Researcher: The surface this nanobody covers is a mostly helical patch of a DUF3562 domain-containing protein from Syntrophus.
The target sequence is: MEPLKLGEETERKKHQQSIEDLCRLLEMPMEKISAAYAQELEMMRHTAKIKEFLPILVSRKVKSFLRRP
The starting nanobody is: QVQLVESGGGLVQAGDSLTLSCAASGRTFSILIEGWFRQHPGKEREFVASIKVSDGSTYYADSVKGRFTISRDDVKNMVYLQMNSLKPEDTAVYYCAAIDADGDYPGYDGFDYWGQGTQVTVSS

The predicted pose of the binder on its target:
Amino acid sequence: MEPLKLGEETERKKHQQSIEDLCRLLEMPMEKISAAYAQELEMMRHTAKIKEFLPILVSRKVKSFLRRP
Amino acid sequence: QVQLVESGGGLVQAGDSLTLSCAASGRTFSILIEGWFRQHPGKEREFVASIKVSDGSTYYADSVKGRFTISRDDVKNMVYLQMNSLKPEDTAVYYCAAIDADGDYPGYDGFDYWGQGTQVTVSS
């Protein structure tokens, strides 16, 4: 089994932590949060020049989208 | 909403140091990340440095690591860029920018607010 690249593993962990934080904040099921997060991440990662900001930007968008009445 | 004002730019010689300042006013409590970009003549803006408000963690472009330091004064809502060992290739307009909690992607990697820019010129 190939070891994961350190940068990719660190990035994946940051996204997973963001998803968990959103679940607690919004009091919603992991499945719903994960699906919304993955969709937004996929759209943003192709245009983002600075990947370091993606967890914050995706979380901001998911929070805004799912809090709508 | 949020206004950002840069200061501290000027003309210096290679090897000199310079400190840029960015004053934030308005709804500053919603800022998530503050940072610095620069724009060389005829080029697109490029990222220089950022600081996360929540924990103070910093991130630097490779071209400035070890020479530039970003810092934040939470009480004054000031962000600073300490630039050491300046080179002619650091000549650019430097912009302060912020990612806001209520902003929309996709402006400049999510940076919603921008200052007017301050010119830094490094002569050889």
What does that patch offer?

Modeller: Target Phe53, Ile56 and Leu57 form a hydrophobic helical face, with the Ala48, Lys49 and Ile50 loop on one side and basic Arg60 and Lys61 on the other. All structures and binding outcomes here come from computational predictions, not measurements. Numbering runs sequentially along each chain, without an antibody scheme. Every replacement is in the binder, and each variant is compared with the parent sequence, the best design so far.

Researcher: What does p.Ala101Gln + p.Gly103Trp + p.Asp112Tyr do in CDR3?

Modeller: It makes a poorer predicted binder. In the parent, Ala101 grazes target Arg60, the Gly103 backbone hydrogen-bonds to it, and Asp112 forms a salt bridge with it. The variant cannot be placed reliably. Added bulk and lost charge around that arginine are both plausible causes.

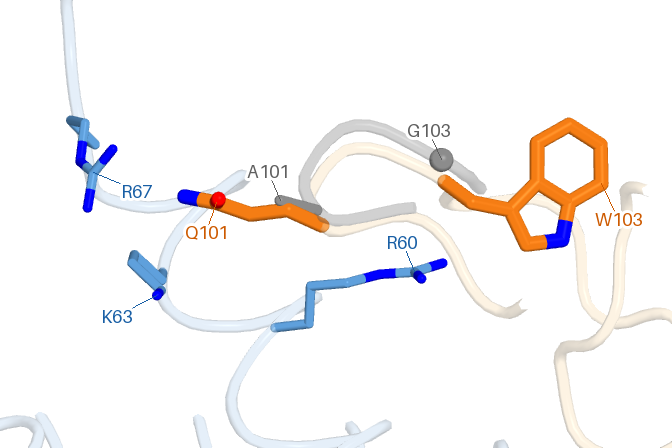
Replacements p.Ala101Gln + p.Gly103Trp near target Arg60, Lys63 and Arg67, with old side chains gray, new ones orange and target residues blue. Throughout, dashed lines are the polar contacts of just the one model drawn; some don't hold up in repeat predictions, and the text doesn't count them.

Researcher: And p.Lys52Leu + p.Ala101Pro + p.Asp109Gly, across CDR2 and CDR3?

Modeller: That is predicted to destabilize the complex, and the binder's position becomes uncertain. Lys52 lies against target Ile56 in the parent, while Asp109 hydrogen-bonds to the backbone of target Lys49 and Ile50. Glycine has no side chain for those bonds and proline constrains the loop, but the effects cannot be separated.

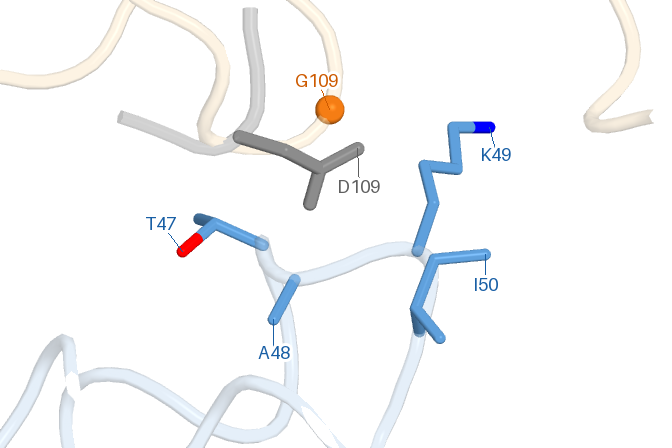
Replacement p.Asp109Gly beside target Thr47, Ala48, Lys49 and Ile50.

Researcher: How about p.Asp100Ser + p.Asp109Leu in CDR3?

Modeller: This is a better predicted binder and becomes the parent sequence. Ser100 keeps the backbone hydrogen bond to target Arg60. Leu109 gives up the aspartate's hydrogen bonds and its contact with target Ile50, but still rests against Lys49, whose long hydrocarbon stem can suit a leucine. Target Ile50 now meets framework Phe37 instead of binder Tyr59, and binder Pro106 reaches target Met44. The gain may reflect this repacking, though neither replacement earns the credit alone.

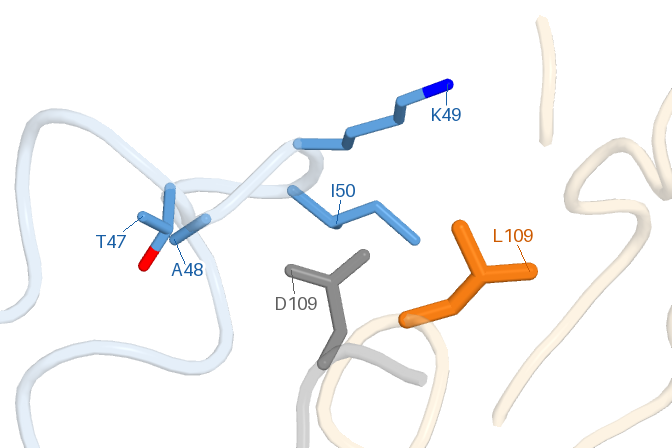
Replacement p.Asp109Leu beside target Thr47, Ala48, Lys49 and Ile50.

Researcher: What about p.Asp104His in the same loop?

Modeller: Predicted binding is essentially unchanged, so the parent stays. Asp104 forms a salt bridge with target Lys61, whereas histidine only brushes Arg60, and binder Pro106 loses target Met44. The salt bridge appears dispensable, perhaps because water competes for such charges.

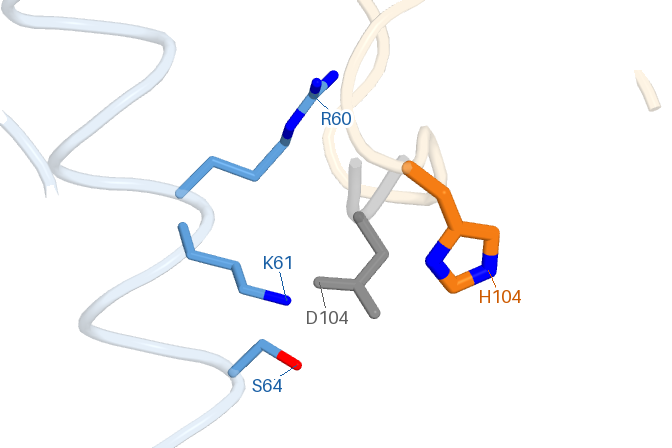
Replacement p.Asp104His near target Arg60, Lys61 and Ser64.

Researcher: How does p.Lys52Leu + p.Ser100Gly + p.Leu109Asp fare?

Modeller: It is a poorer predicted binder, without a dependable docking. It exchanges the leucine against target Lys49 for the original aspartate and alters Lys52, now only lightly touching target Ile56. Glycine could retain the backbone bond to target Arg60 but may loosen CDR3. Any of these could contribute.

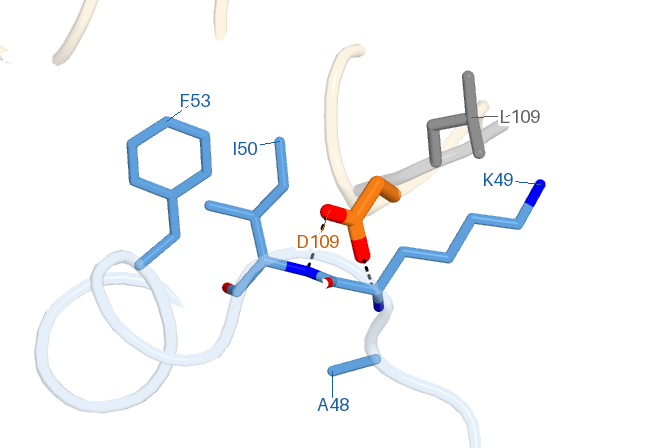
Replacement p.Leu109Asp near target Ala48, Lys49, Ile50 and Phe53.

Researcher: What does p.Lys52Ile do alone in CDR2?

Modeller: It is predicted to destabilize the complex, leaving no trustworthy arrangement. The lysine's slight contact with target Ile56 does not explain that. Its charge may complement nearby target Glu52, or its flexibility may matter. Either would fit the results with leucine too, but both are inferences.

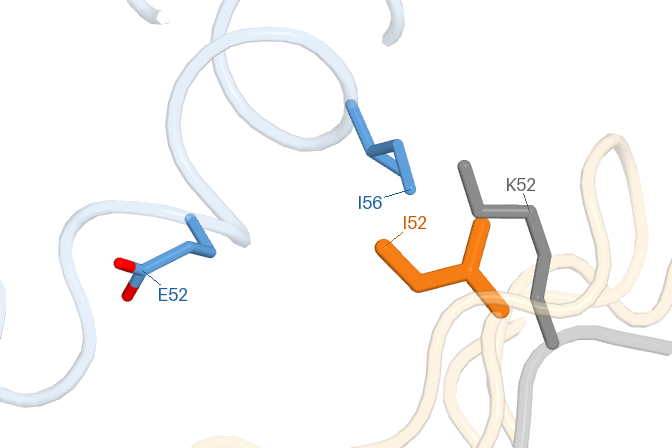
Replacement p.Lys52Ile near target Glu52 and Ile56.

Researcher: And p.Ser50Asn + p.Ala101Pro + p.Leu109Thr?

Modeller: The result is a far poorer predicted binder whose placement is unresolved. The parent's small Ser50 in CDR2 sits against target Phe53, where asparagine may be crowded. Threonine offers target Lys49 less hydrocarbon than leucine does, and proline may distort the loop beside target Arg60.

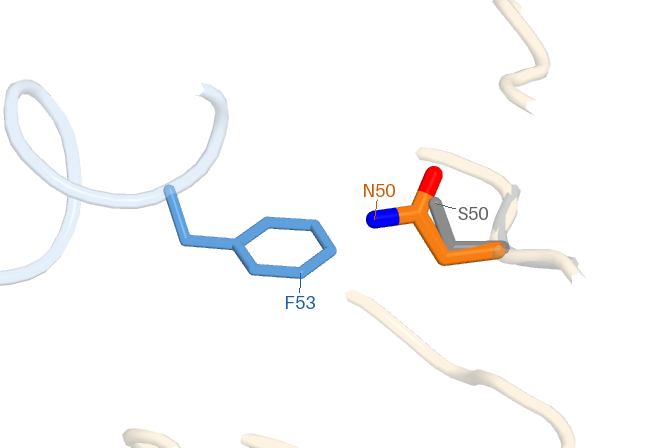
Replacement p.Ser50Asn beside target Phe53, with the variant laid onto the parent's pose.

Researcher: What happens with p.Leu32Trp + p.Tyr59Arg + p.Tyr105Trp, spread over the CDRs?

Modeller: They are predicted to destabilize the complex severely. In the parent, Leu32 contacts target Ile56, Tyr59 leans on Glu52, and Tyr105 skims Arg60. The tryptophans may be too large. Arginine could in principle pair with target Glu52, but there is no credible pose to support that.

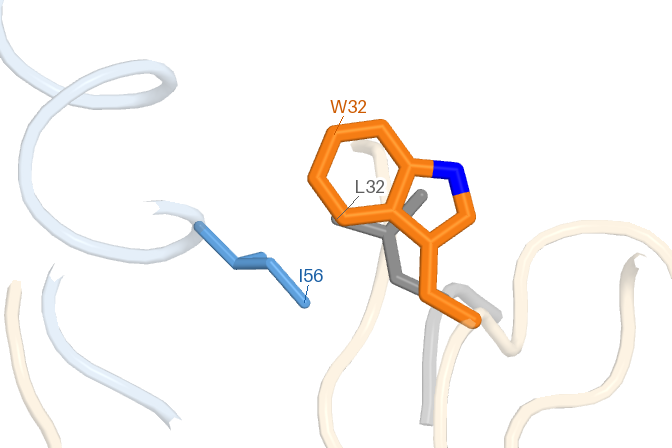
Replacement p.Leu32Trp beside target Ile56.

Researcher: What about p.Tyr108Pro in CDR3?

Modeller: That gives a far better predicted binder, which takes over as the parent sequence. Tyr108 has no lasting target contact. Pro108 nestles against target Lys49, and their backbones share a hydrogen bond, although binder Pro106 loses target Met44. Proline has no amide hydrogen, so its carbonyl must be the acceptor. Its ring probably holds CDR3 in a shape that presents this carbonyl to the target loop.

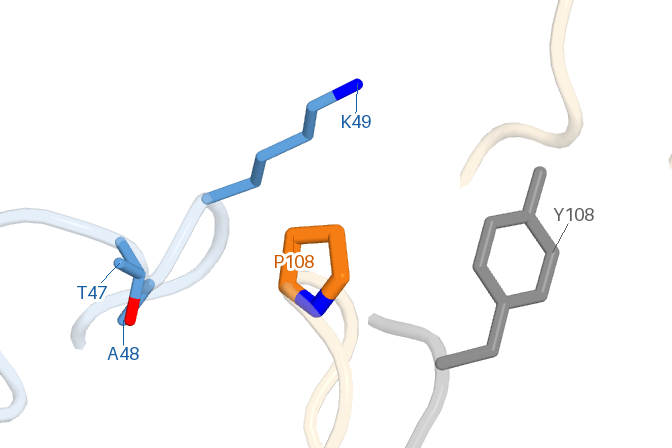
Replacement p.Tyr108Pro near target Thr47, Ala48 and Lys49, with the old binder laid onto the new pose.

Researcher: How does p.Tyr59His + p.Gly103Glu + p.Phe111Val compare?

Modeller: It comes out a poorer predicted binder. His59 adds a hydrogen bond to target Glu52, Glu103 keeps the backbone bond to Arg60, binder Asp104 bonds to target Ser64, and framework Phe37 reaches target Phe53. However, Val111 scarcely reaches Phe53, and Pro108 loses its hold on target Lys49. Those losses seem to outweigh the additions.

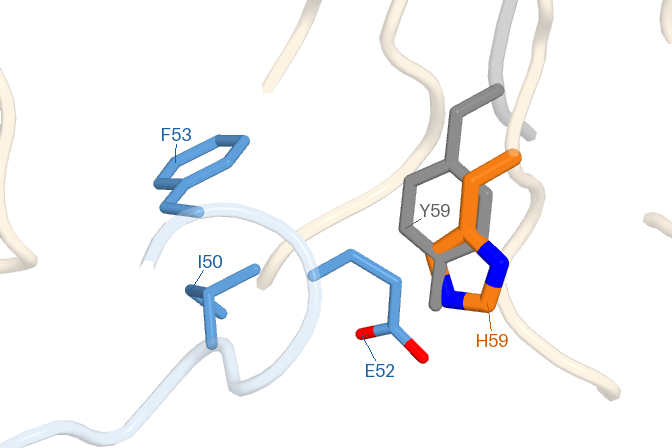
Replacement p.Tyr59His near target Ile50, Glu52 and Phe53.

Researcher: And p.Phe111Met by itself, in CDR3?

Modeller: This replacement is predicted to destabilize the complex. Methionine still lies against target Phe53, yet Pro108 loses both its hydrogen bond and its packing with target Lys49. The rigid aromatic ring may therefore brace CDR3 in a way that neither methionine nor valine can.

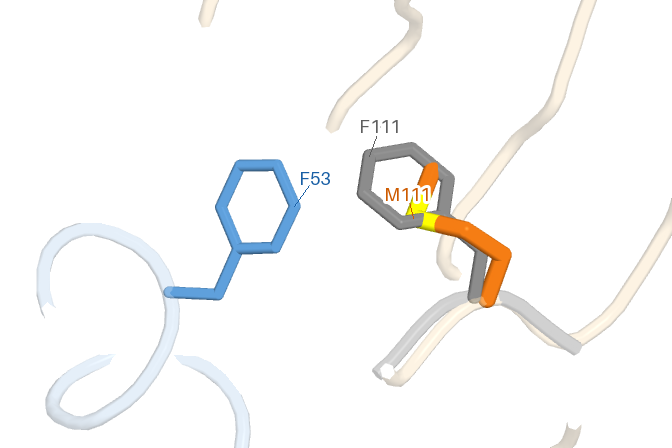
Replacement p.Phe111Met beside target Phe53.

Researcher: What about p.Ser54Lys + p.Phe111Met?

Modeller: This too is a poorer predicted binder. Neither serine nor lysine at CDR2 position 54 keeps steady contact with the target. Met111 meets target Phe53, but Pro108 again releases target Lys49, and framework Glu44 loses its salt bridge to that lysine. The added lysine does not make up for the methionine.

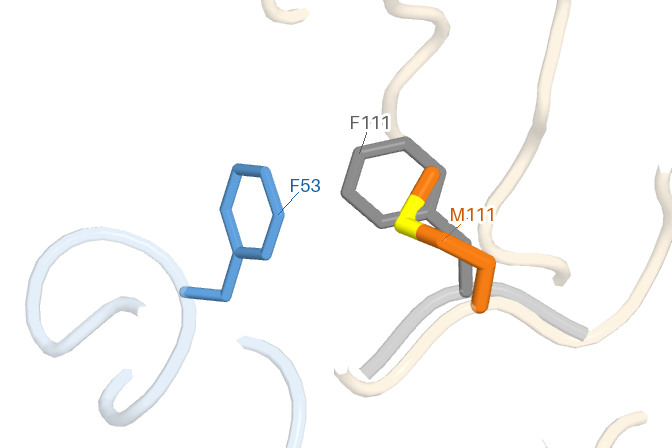
Replacement p.Phe111Met, from the variant also carrying p.Ser54Lys, beside target Phe53.

Researcher: What does p.Ile33Val + p.Asp104Thr do?

Modeller: It leaves predicted stability about level, and the parent is kept. In CDR1, the shorter valine only grazes target Phe53 and Ile56, which isoleucine contacts more fully. Thr104 trades the salt bridge with target Lys61 for a glancing contact with Arg60, again suggesting that the bridge is optional.

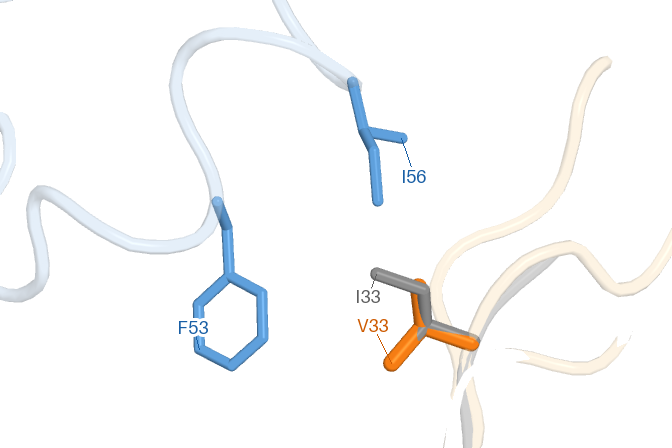
Replacement p.Ile33Val near target Phe53 and Ile56.

Researcher: And p.Tyr59Leu + p.Ile99Thr + p.Gly103Lys?

Modeller: Together they give a much poorer predicted binder that cannot be docked with confidence. Ile99 in CDR3 covers target Phe53 and Leu57, a hydrophobic surface ill suited to threonine's hydroxyl. Lys103 would bring positive charge toward target Arg60, and Leu59 removes the ring beside target Glu52. Their separate shares are unknown.

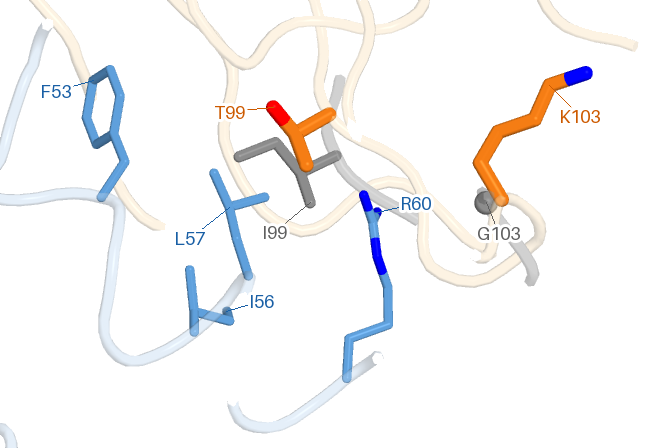
Replacements p.Ile99Thr + p.Gly103Lys near target Phe53, Ile56, Leu57 and Arg60.

Researcher: How about p.Phe29Ser + p.Tyr105Asn + p.Pro106Ser?

Modeller: A large destabilization is predicted, with no reliable binding mode. The contacts explain little: Phe29 in CDR1 and Tyr105 have no persistent target partner in this parent, and Pro106 only brushes target Arg60. The variant may instead lose internal support for its loops.

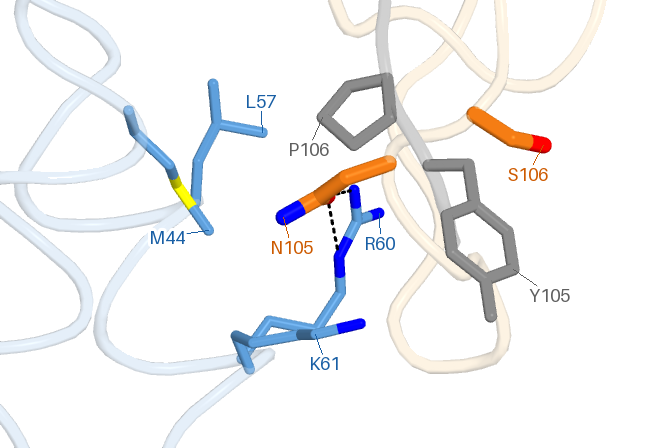
Replacements p.Tyr105Asn + p.Pro106Ser near target Met44, Leu57, Arg60 and Lys61.

Researcher: What comes of the neighbouring replacements p.Gly103Glu + p.Asp104Lys?

Modeller: They yield a far poorer predicted binder of uncertain orientation. The parent's Gly103 bonds to target Arg60 through its backbone, and Asp104 pairs with Lys61. Since histidine and threonine are tolerated at 104, repulsion between the new lysine and this basic surface is a likelier cause than the missing bridge. Glu103 may also contribute.

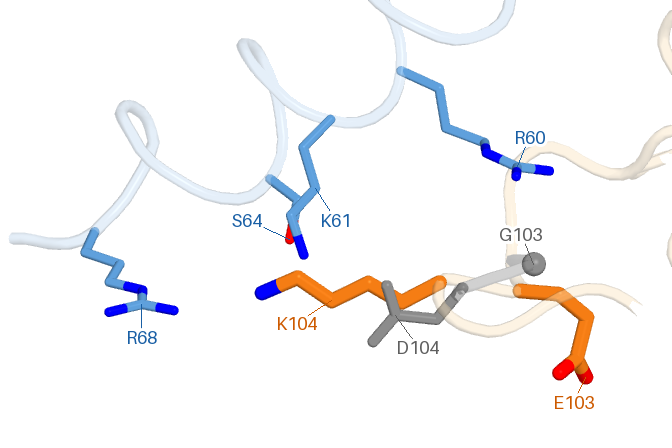
Replacements p.Gly103Glu + p.Asp104Lys near target Arg60, Lys61, Ser64 and Arg68, with the variant laid onto the parent's pose.

Researcher: And p.Ile33Val + p.Glu34Asn + p.Tyr105Asn?

Modeller: This combination is predicted to stabilize the complex and is carried forward. Val33 again has lighter contact with target Phe53 and Ile56, while positions 34 and 105 have no steady target contact before or after. The contacts do not explain the gain, which may arise within the binder. Asn105 is evidently tolerable when Phe29 and Pro106 remain.

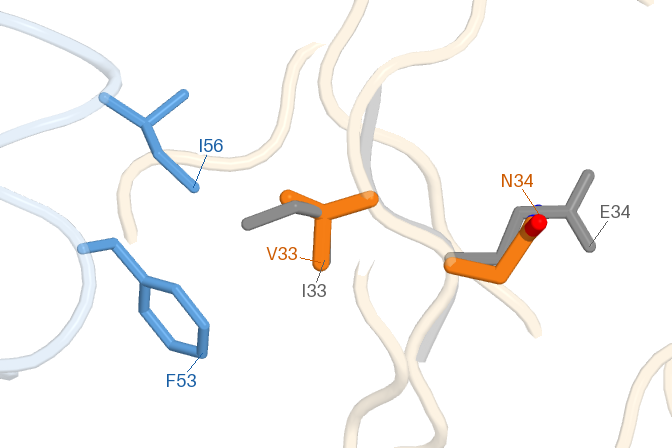
Replacements p.Ile33Val + p.Glu34Asn near target Phe53 and Ile56.

Researcher: Which design is best overall?

Modeller: That last variant, carrying p.Ile33Val + p.Glu34Asn + p.Asp100Ser + p.Tyr105Asn + p.Tyr108Pro + p.Asp109Leu. It is a far better predicted binder than the start, although its modelled interface is only moderately confident.
Its sequence is: QVQLVESGGGLVQAGDSLTLSCAASGRTFSILVNGWFRQHPGKEREFVASIKVSDGSTYYADSVKGRFTISRDDVKNMVYLQMNSLKPEDTAVYYCAAISADGDNPGPLGFDYWGQGTQVTVSS

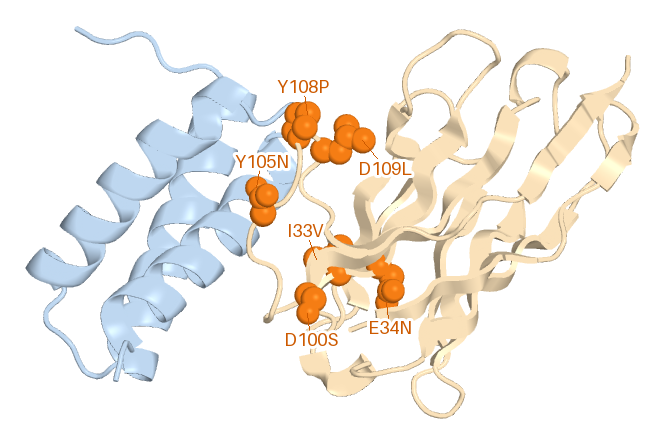
The whole final complex, with the target pale blue, the binder pale orange and side chains that differ from the start as orange spheres.

Researcher: So what does this target want from a binder?

Modeller: The predictions favor a CDR3 shaped to hold the target's Lys49 loop, with Pro108 bonding to its backbone and Leu109 alongside, joined by the charge of framework Glu44. They favor hydrophobic cover for the adjoining surface: aromatic Phe111 on target Phe53, Ile99 on Phe53 and Leu57, Leu32 on Ile56, and framework Phe37 and Phe47 around Ile50. Binder Ser50, Lys52 and Tyr59 are best retained. Target Arg60 is met by the backbones of Ser100 and Gly103 and by acidic Asp112, while position 104 accepts neutral polar side chains.

The predictions argue against methionine or valine at 111 and against replacing binder Lys52 with a branched hydrophobic residue. More tentatively, since the evidence comes from combined replacements, they disfavor proline at 101 and bulky or positive side chains facing target Arg60 and Lys61.